# Shaping a minibinder against a GntR-type protein from Acrocarpospora

Target, an HTH gntR-type domain-containing protein: MPGVTVDRTAYEPMYRQVARILQERIDEGAYLPGELLPSERELAIGMGASKDTIRDGLKVLRARGRVVTVKGVGTKVAARHEVQEHQIPPGAKVTARMPSRAERRRFNIPEGIPVLVVESAGEQVVLPADRAVLRGSEESETRRES

Starting binder, 66 residues: HESAREQAEAVLEGARQAKQLLQQYNRDEGADGAVRWHLEPSVRQEEGGFVMQLNFYTEEEYRARQ

This is the structural model for those sequences.
Amino acid sequence: MPGVTVDRTAYEPMYRQVARILQERIDEGAYLPGELLPSERELAIGMGASKDTIRDGLKVLRARGRVVTVKGVGTKVAARHEVQEHQIPPGAKVTARMPSRAERRRFNIPEGIPVLVVESAGEQVVLPADRAVLRGSEESETRRES
Amino acid sequence: HESAREQAEAVLEGARQAKQLLQQYNRDEGADGAVRWHLEPSVRQEEGGFVMQLNFYTEEEYRARQ
Repeated sequence: MPGVTVDRTAYEPMYRQVARILQERIDEGAYLPGELLPSERELAIGMGASKDTIRDGLKVLRARGRVVTVKGVGTKVAARHEVQEHQIPPGAKVTARMPSRAERRRFNIPEGIPVLVVESAGEQVVLPADRAVLRGSEESETRRES
Repeated sequence: HESAREQAEAVLEGARQAKQLLQQYNRDEGADGAVRWHLEPSVRQEEGGFVMQLNFYTEEEYRARQ
């Protein structure tokens, strides 16, 4: 998808077209996880859009967790998140809440995505919901009975 | 068994709470169209238990799956 530009005659707002085009480039591997995107100026020239339009498109991708902006460096494709598999202990309670601002930034949690909180034995494990895999096991139950 | 059932009930409660939070977020913030999430829980049986995960899709991704 390199070389695709915005269509000024389309009904889709140009900033959404920018977001869609850049997301497609990321999905197709034109930009790899952790890779620095071209500057806003370079993207504007290459896509035929204003820098403000590029910036607005990048805001959509940031809200979706697809890119991160690093102060003094630029905008990078978000790293691929590792699945966080967690065995649920017997008697555990699982609740949800919205992440703190610090948690959202630290784990690059997309806007609107909650965290799951697993409570057991007075301890808590906090897992971003978009990458949590929760497992229950009868084998754990069997070991306790023996 | 009873322990696995209790674990399943706990994870489903967590999923329900996550869905409620998401619906609230979509009402409060998603009206602008910047981000709107669809949540599809996935639960599968595995040897000796179960696995649950929560799949989140943007509006565009969700429509493409229909």

The binder's first helix lay along target I88 and V94 to R97, while its second strand paired with target L134 and G136. Binder loops and a second helix reached the target's helical R64 and the patch from P110 to P114.

All structures here were modeled, so every effect on binding is a prediction, not a measurement. Each variant was built on and compared with the template, the best design up to that point. Swaps always refer to the binder.

## The first helix and its neighbors

Variant 1 was Q7T+A10E. Q7 had touched target I88 and hydrogen-bonded to the backbone there and at S137, while A10 only grazed A92 and V94. The ranking hardly moved. E10 formed a salt bridge with target K93, perhaps offsetting the hydrogen bonds lost at position 7.

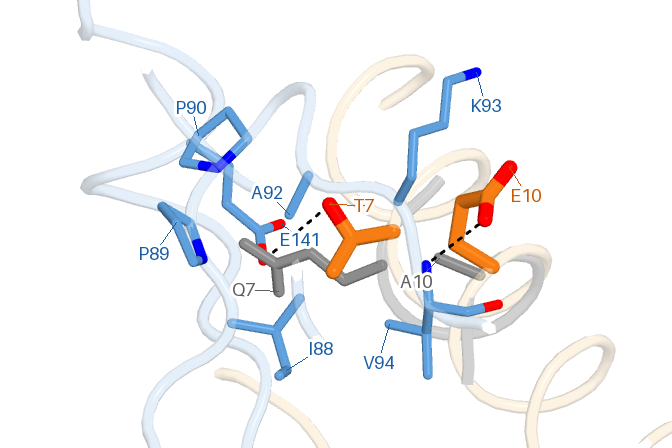
Q7T+A10E near target I88, K93 and V94, with old side chains gray, new ones orange and target residues blue. Throughout, dashed lines are the polar contacts of just the one model drawn; the discussion ignores those that don't recur across predictions.

In A10L+F50V, the same alanine changed along with F50, which lay against target G136 and shared a backbone hydrogen bond with it. The pair was computed to be neutral. L10 reached target A92, and V50 kept the backbone bond, which apparently needed no aromatic ring.

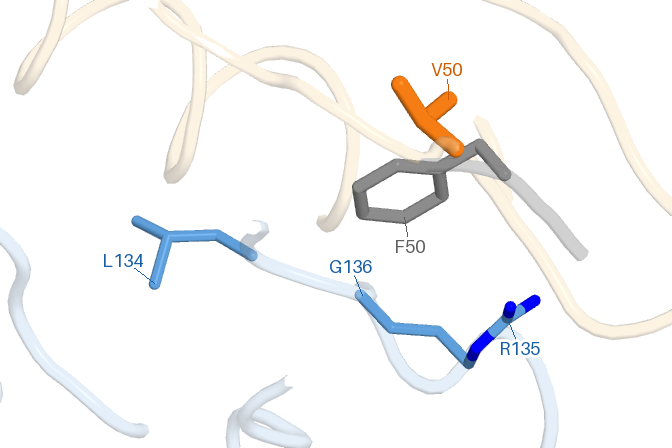
F50V beside target L134, R135 and G136.

E2D+Y25E replaced a glutamate with no steady target contact and a tyrosine resting on target E111 and G112. It ranked level with the template. D2 stayed free and E25 only brushed target M98 and G112, suggesting that the tyrosine had contributed little.

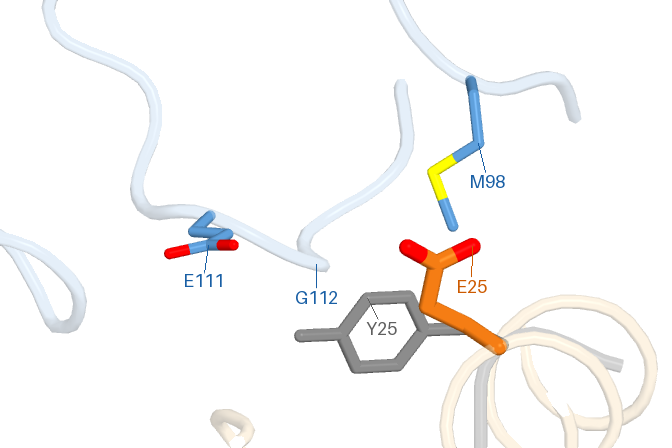
Y25E near target M98, E111 and G112.

Next came A4P+L22R+W37F. A4 had touched target E138, L22 had skimmed G112, and W37 had nestled among R64, P110, G112 and I113, hydrogen-bonding to the E111 backbone. No clear change was predicted, although F37 had no lasting contact. R22 bonded to the target's G112 backbone, and binder L21 and L39 reached P114, which may have compensated.

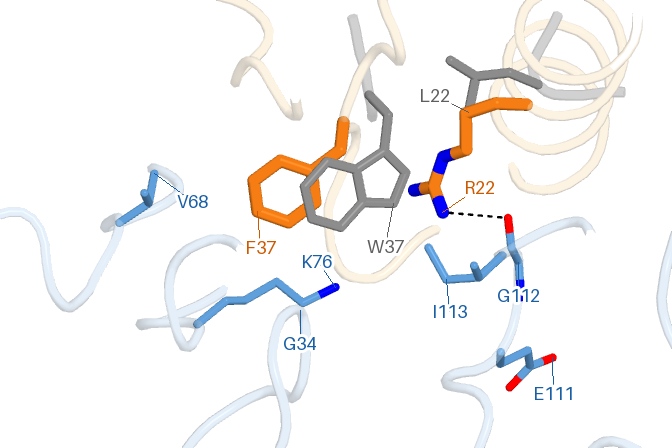
W37F and L22R near target E111, G112 and I113, with the old binder laid onto the new pose.

## Around target R64 and R135

Y25H+E60D changed the tyrosine on target E111 and G112 together with E60, a salt-bridge partner of target R64. This variant ranked higher and became the template. H25 still touched G112, but D60 lost the bridge and sat near the like charge of target E12. Those contacts did not explain the gain, though new hydrogen bonds from the backbones of binder D32 and A34 to target R16 and R64 may have helped.

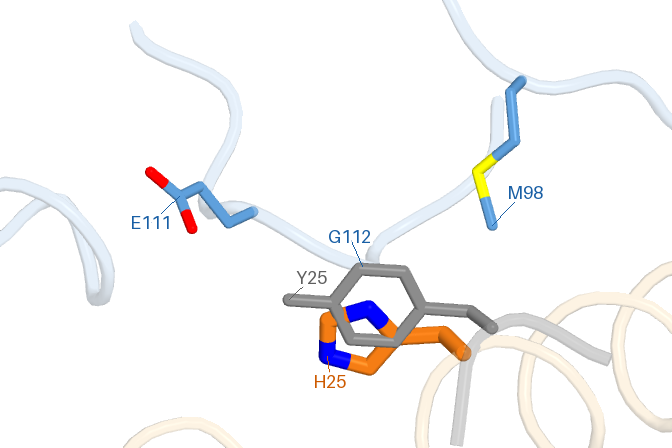
Y25H beside target M98, E111 and G112.

Variant 6 was H1S+G49D+T58D. The H1 backbone had bonded to target E141, G49 had lightly met G136 and S137, and T58 had leaned on R64. The combination was computed to be favorable and was carried forward as the template. S1 only grazed target E138. D49 lay along target R135 to S137, forming a salt bridge with R135 and a hydrogen bond to the E138 backbone. D58 paired with target R64 and bonded to Q23, while binder D60 and E61 gained bridges to R64 and R66. Acids meeting an arginine-rich surface offered a plausible reason, but no swap was isolated.

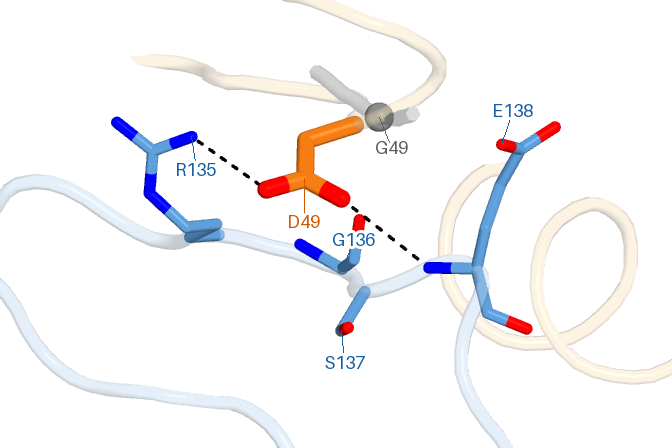
G49D alongside target R135, G136, S137 and E138.

## The nonpolar face near target L134

Q7A+G14F removed the glutamine now touching target G136 and bonding to the S137 backbone, plus a glycine whose backbone bonded to V94. The design ranked lower. A7 lost contact, and F14 pressed against target V94, L116 and L134 without the backbone bond. A bulky ring may have kept the helix from settling closely, though the loss of Q7 could also have mattered.

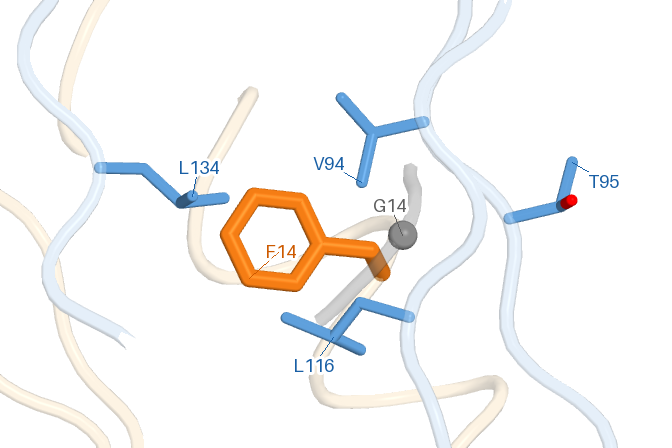
G14F among target V94, T95, L116 and L134.

V11M+F56D altered two hydrophobic contacts: V11 on target I88 and L134, and F56 on I113, P114, A129 and D130. The result was computed to be strongly unfavorable. M11 kept the valine's partners and added R135, whereas D56 held nothing, and binder A34 left target R16 and V60. An acid probably suited this largely nonpolar patch beside D130 poorly, but the methionine may have shared the blame.

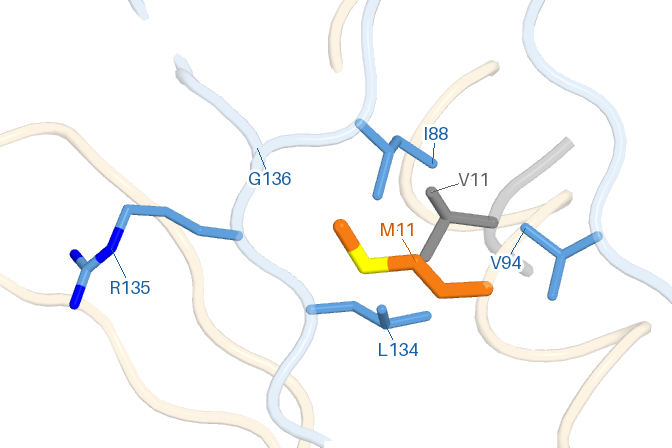
V11M near target I88, V94, L134 and R135.

## The polar rim and the strand edge

D49F+D58E exchanged the aspartate paired with target R135 and the one holding Q23 and R64. It ranked far lower. F49 touched only R135, while E58 kept the R64 bridge but lost Q23. Binder A34 again left target R16 and V60. Charge at position 58 was evidently not enough, and lost hydrogen bonding at either site may have contributed.

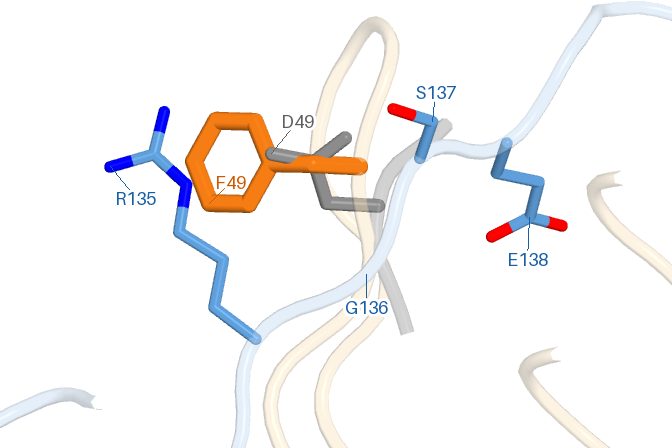
D49F beside target R135 to E138.

D49H+E59K replaced the same R135 partner and a glutamate at the fringe of target R16 and R64. The predicted effect was negligible. H49 lay against R135 and S137, and K59 approached the like charge of R16. Neither position 49 nor binder E46 now bridged to R135, so those ion pairs seemed dispensable.

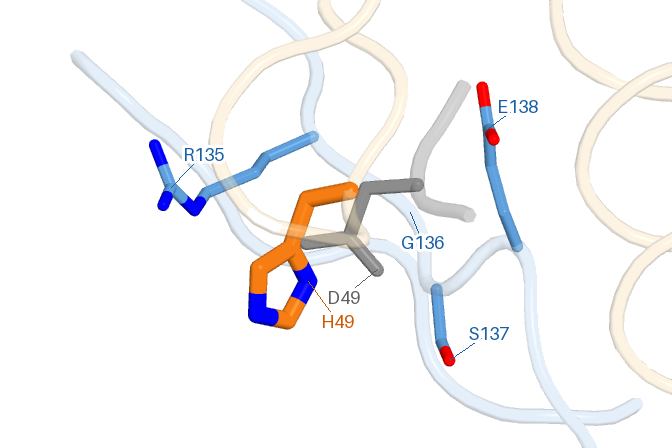
D49H next to target R135 and S137.

In E13K+Q17E+D60E, E13 had grazed target V94, Q17 had met T95 and A96, and D60 had touched R20 and paired with R64 near E12. The variant ranked alongside the template. K13 and E17 preserved the old contacts. E60 reached target Q23, but both it and binder D58 lost their R64 bridges, hinting that this charged network could rearrange cheaply.

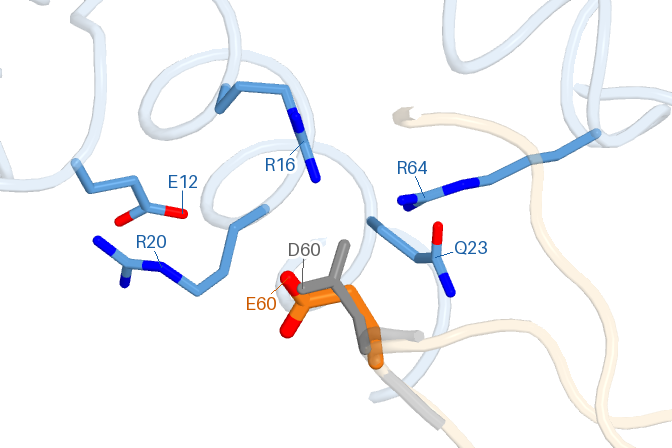
D60E amid target E12, R16, R20, Q23 and R64.

Q7F+E61Q gave up the glutamine at target G136 and S137 and the glutamate bridging to R66. The computed standing was essentially unchanged. F7 spread over target I88 and L134 to G136, while Q61 only skimmed Q23 and R66. Added packing may have balanced the lost polar bonds.

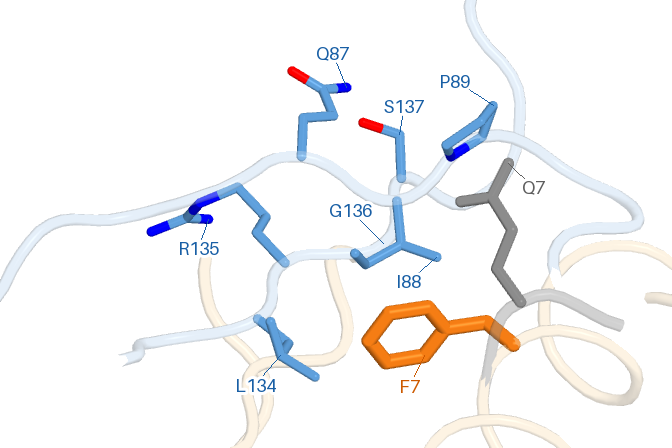
Q7F against target I88, L134, R135 and G136.

Q17D+D49Q changed the glutamine on target T95 and A96 and the aspartate on R135 to S137. It ranked neither higher nor lower. D17 retained its hydrogen bond to the A96 backbone, and Q49 bonded to R135 and the G136 backbone. A neutral polar side chain seemed able to stand in for the acid.

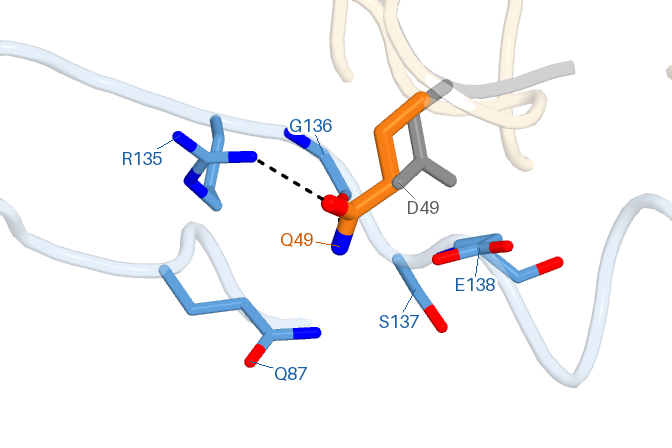
D49Q along target R135, G136, S137 and E138.

## Packing beside target I88 and I113

V11F+W37N replaced the valine on target I88 and L134 and the tryptophan between R64 and the P110 to I113 loop. This was computed to be highly unfavorable. F11 made only glancing contact with V94 and L134. N37 bonded to the target backbone at A63 and E111 but lost the packing, and binder A34 let go of R16 and R64. Since W37F had been tolerated in other company, the cause might have been crowding at 11, the loss of any ring at 37, or both.

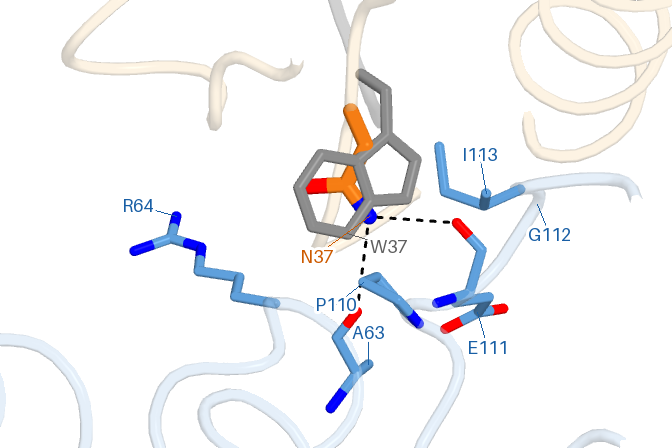
W37N near target A63, R64 and P110 to I113.

Q7F+M52A revisited the glutamine at target G136 and S137, along with a methionine whose backbone bonded to L134. The ranking held steady. F7 again covered I88 and L134 to G136, and A52 kept the strand pairing, suggesting that position 52 worked mainly through its backbone.

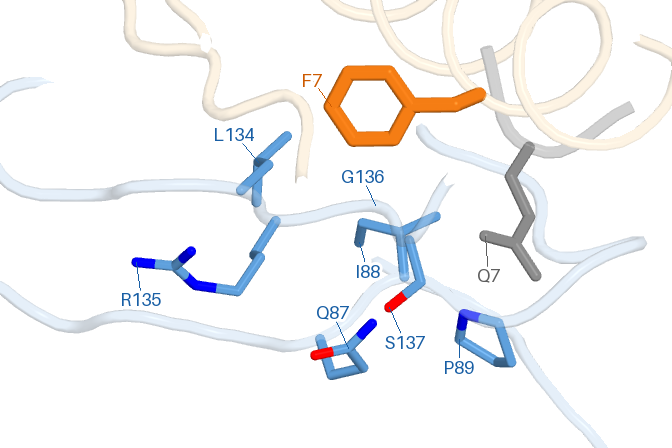
Q7F near target I88 and L134 to S137.

## The binder's sheet and second helix

Variant 16 was L54N+D58R+E61T. L54 had lightly touched target A129, D130 and A132, D58 had held Q23 and R64, and E61 had paired with R66. It ranked much lower, and the binder shifted on the target. N54 bonded to the A129 backbone, R58 moved to target D27, and T61 lost contact. Replacing two acids, one with a positive charge, probably weakened the fit to the target's arginines, although N54 could also have disturbed the binder's core.

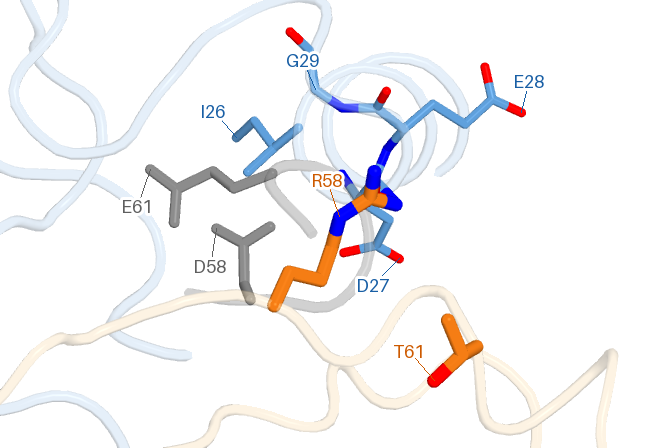
D58R and E61T near target I26 to G29, with the old binder laid onto the new pose.

E46L+Q53E+F56L changed a salt-bridge partner of target R135, a glutamine on V133, and the ring spanning I113, P114, A129 and D130. The set was computed to be unfavorable. L46 scarcely reached R135, E53 stayed on V133, and L56 kept only I113 and D130. Binder A34 lost target R16, V60 and R64. Leucine may have covered the patch less well than phenylalanine.

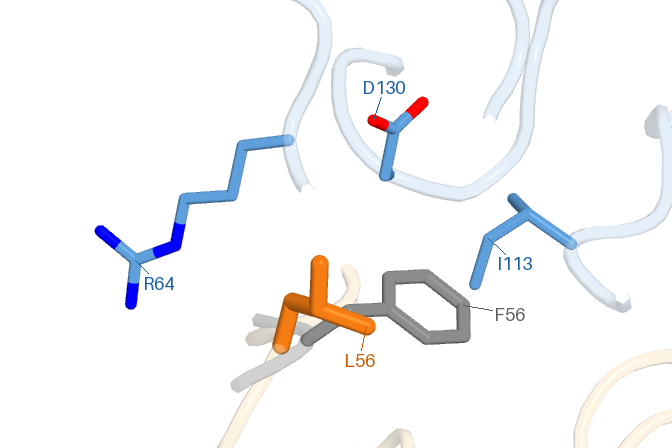
F56L near target R64, I113 and D130, with the old binder laid onto the new pose.

In S3K+E46R+D58S, S3 had no steady partner, E46 had paired with target R135, and D58 had held Q23 and R64. The variant ranked below the template. K3 remained free, R46 faced the like charge of R135, and S58 kept the Q23 bond without the R64 bridge. Each bridge had been lost harmlessly before, so their joint loss or the added repulsion seemed the likelier cause.

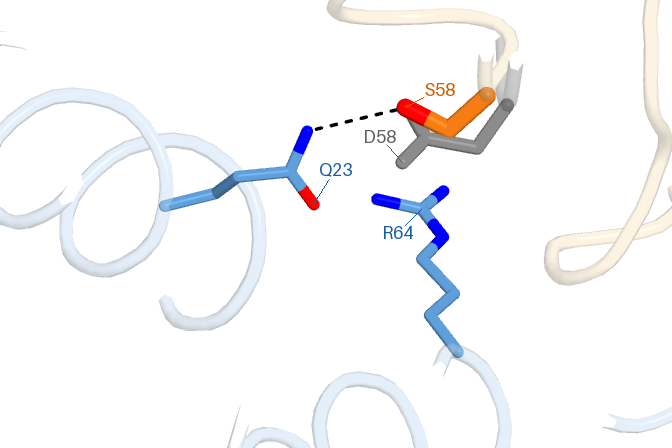
D58S beside target Q23 and R64.

G48D+F56Y+E59D altered a glycine grazing target E138, the ring on I113, P114, A129 and D130, and a glutamate skirting R16 and R64. The computed effect was unfavorable. D48 made a backbone bond to E138 but brought like charges together, and D59 lost contact. Y56 kept the ring's partners, yet binder A34 lost target R16, V60 and R64. Repulsion or this loosened loop could account for the drop.

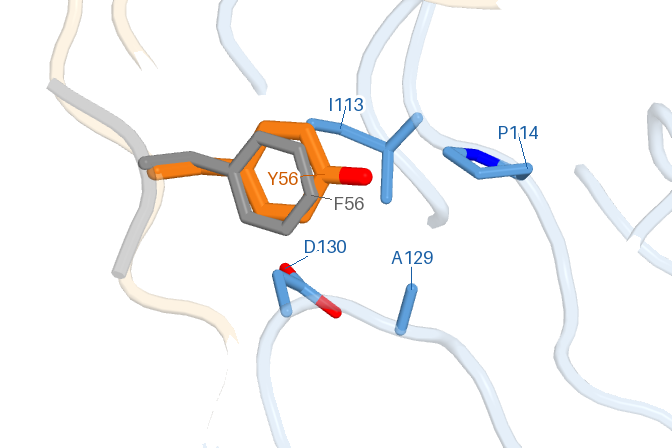
F56Y against target I113, P114, A129 and D130.

## What this target wants from a binder

The best design was variant 6, carrying H1S+Y25H+G49D+T58D+E60D. It ranked far higher than the start, with a confidently predicted interface.

Final binder: SESAREQAEAVLEGARQAKQLLQQHNRDEGADGAVRWHLEPSVRQEEGDFVMQLNFYDEDEYRARQ

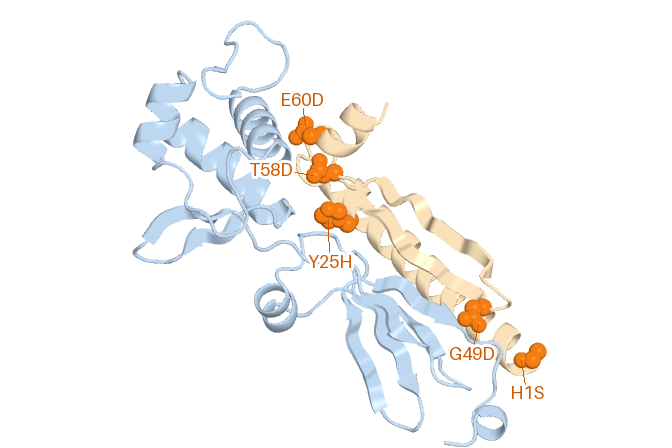
The final complex, with the target pale blue, the binder pale orange and side chains that differ from the start as orange spheres.

The predictions favored a binder that paired its backbone at 50 and 52 with target G136 and L134, where smaller side chains were tolerated. They favored compact V11 and G14 against the I88, V94 and L134 face, an aromatic residue at 37, and phenylalanine at 56 on the I113 and P114 patch. Several lower-ranked variants also loosened binder A34 from target R16, V60 or R64, making that loop worth preserving.

At the rim, the models preferred aspartate at 58, within reach of target Q23 and R64, and a polar residue at 49 beside R135. Binder positions 7, 10 and 17 accepted some variety.

The changes to avoid, as predicted, were bulk at 11 or 14, small polar replacements for the rings at 37 and 56, positive charge facing target R64 or R135, and an acid at 48 beside E138. Because swaps always came in groups, each of these preferences remained an inference.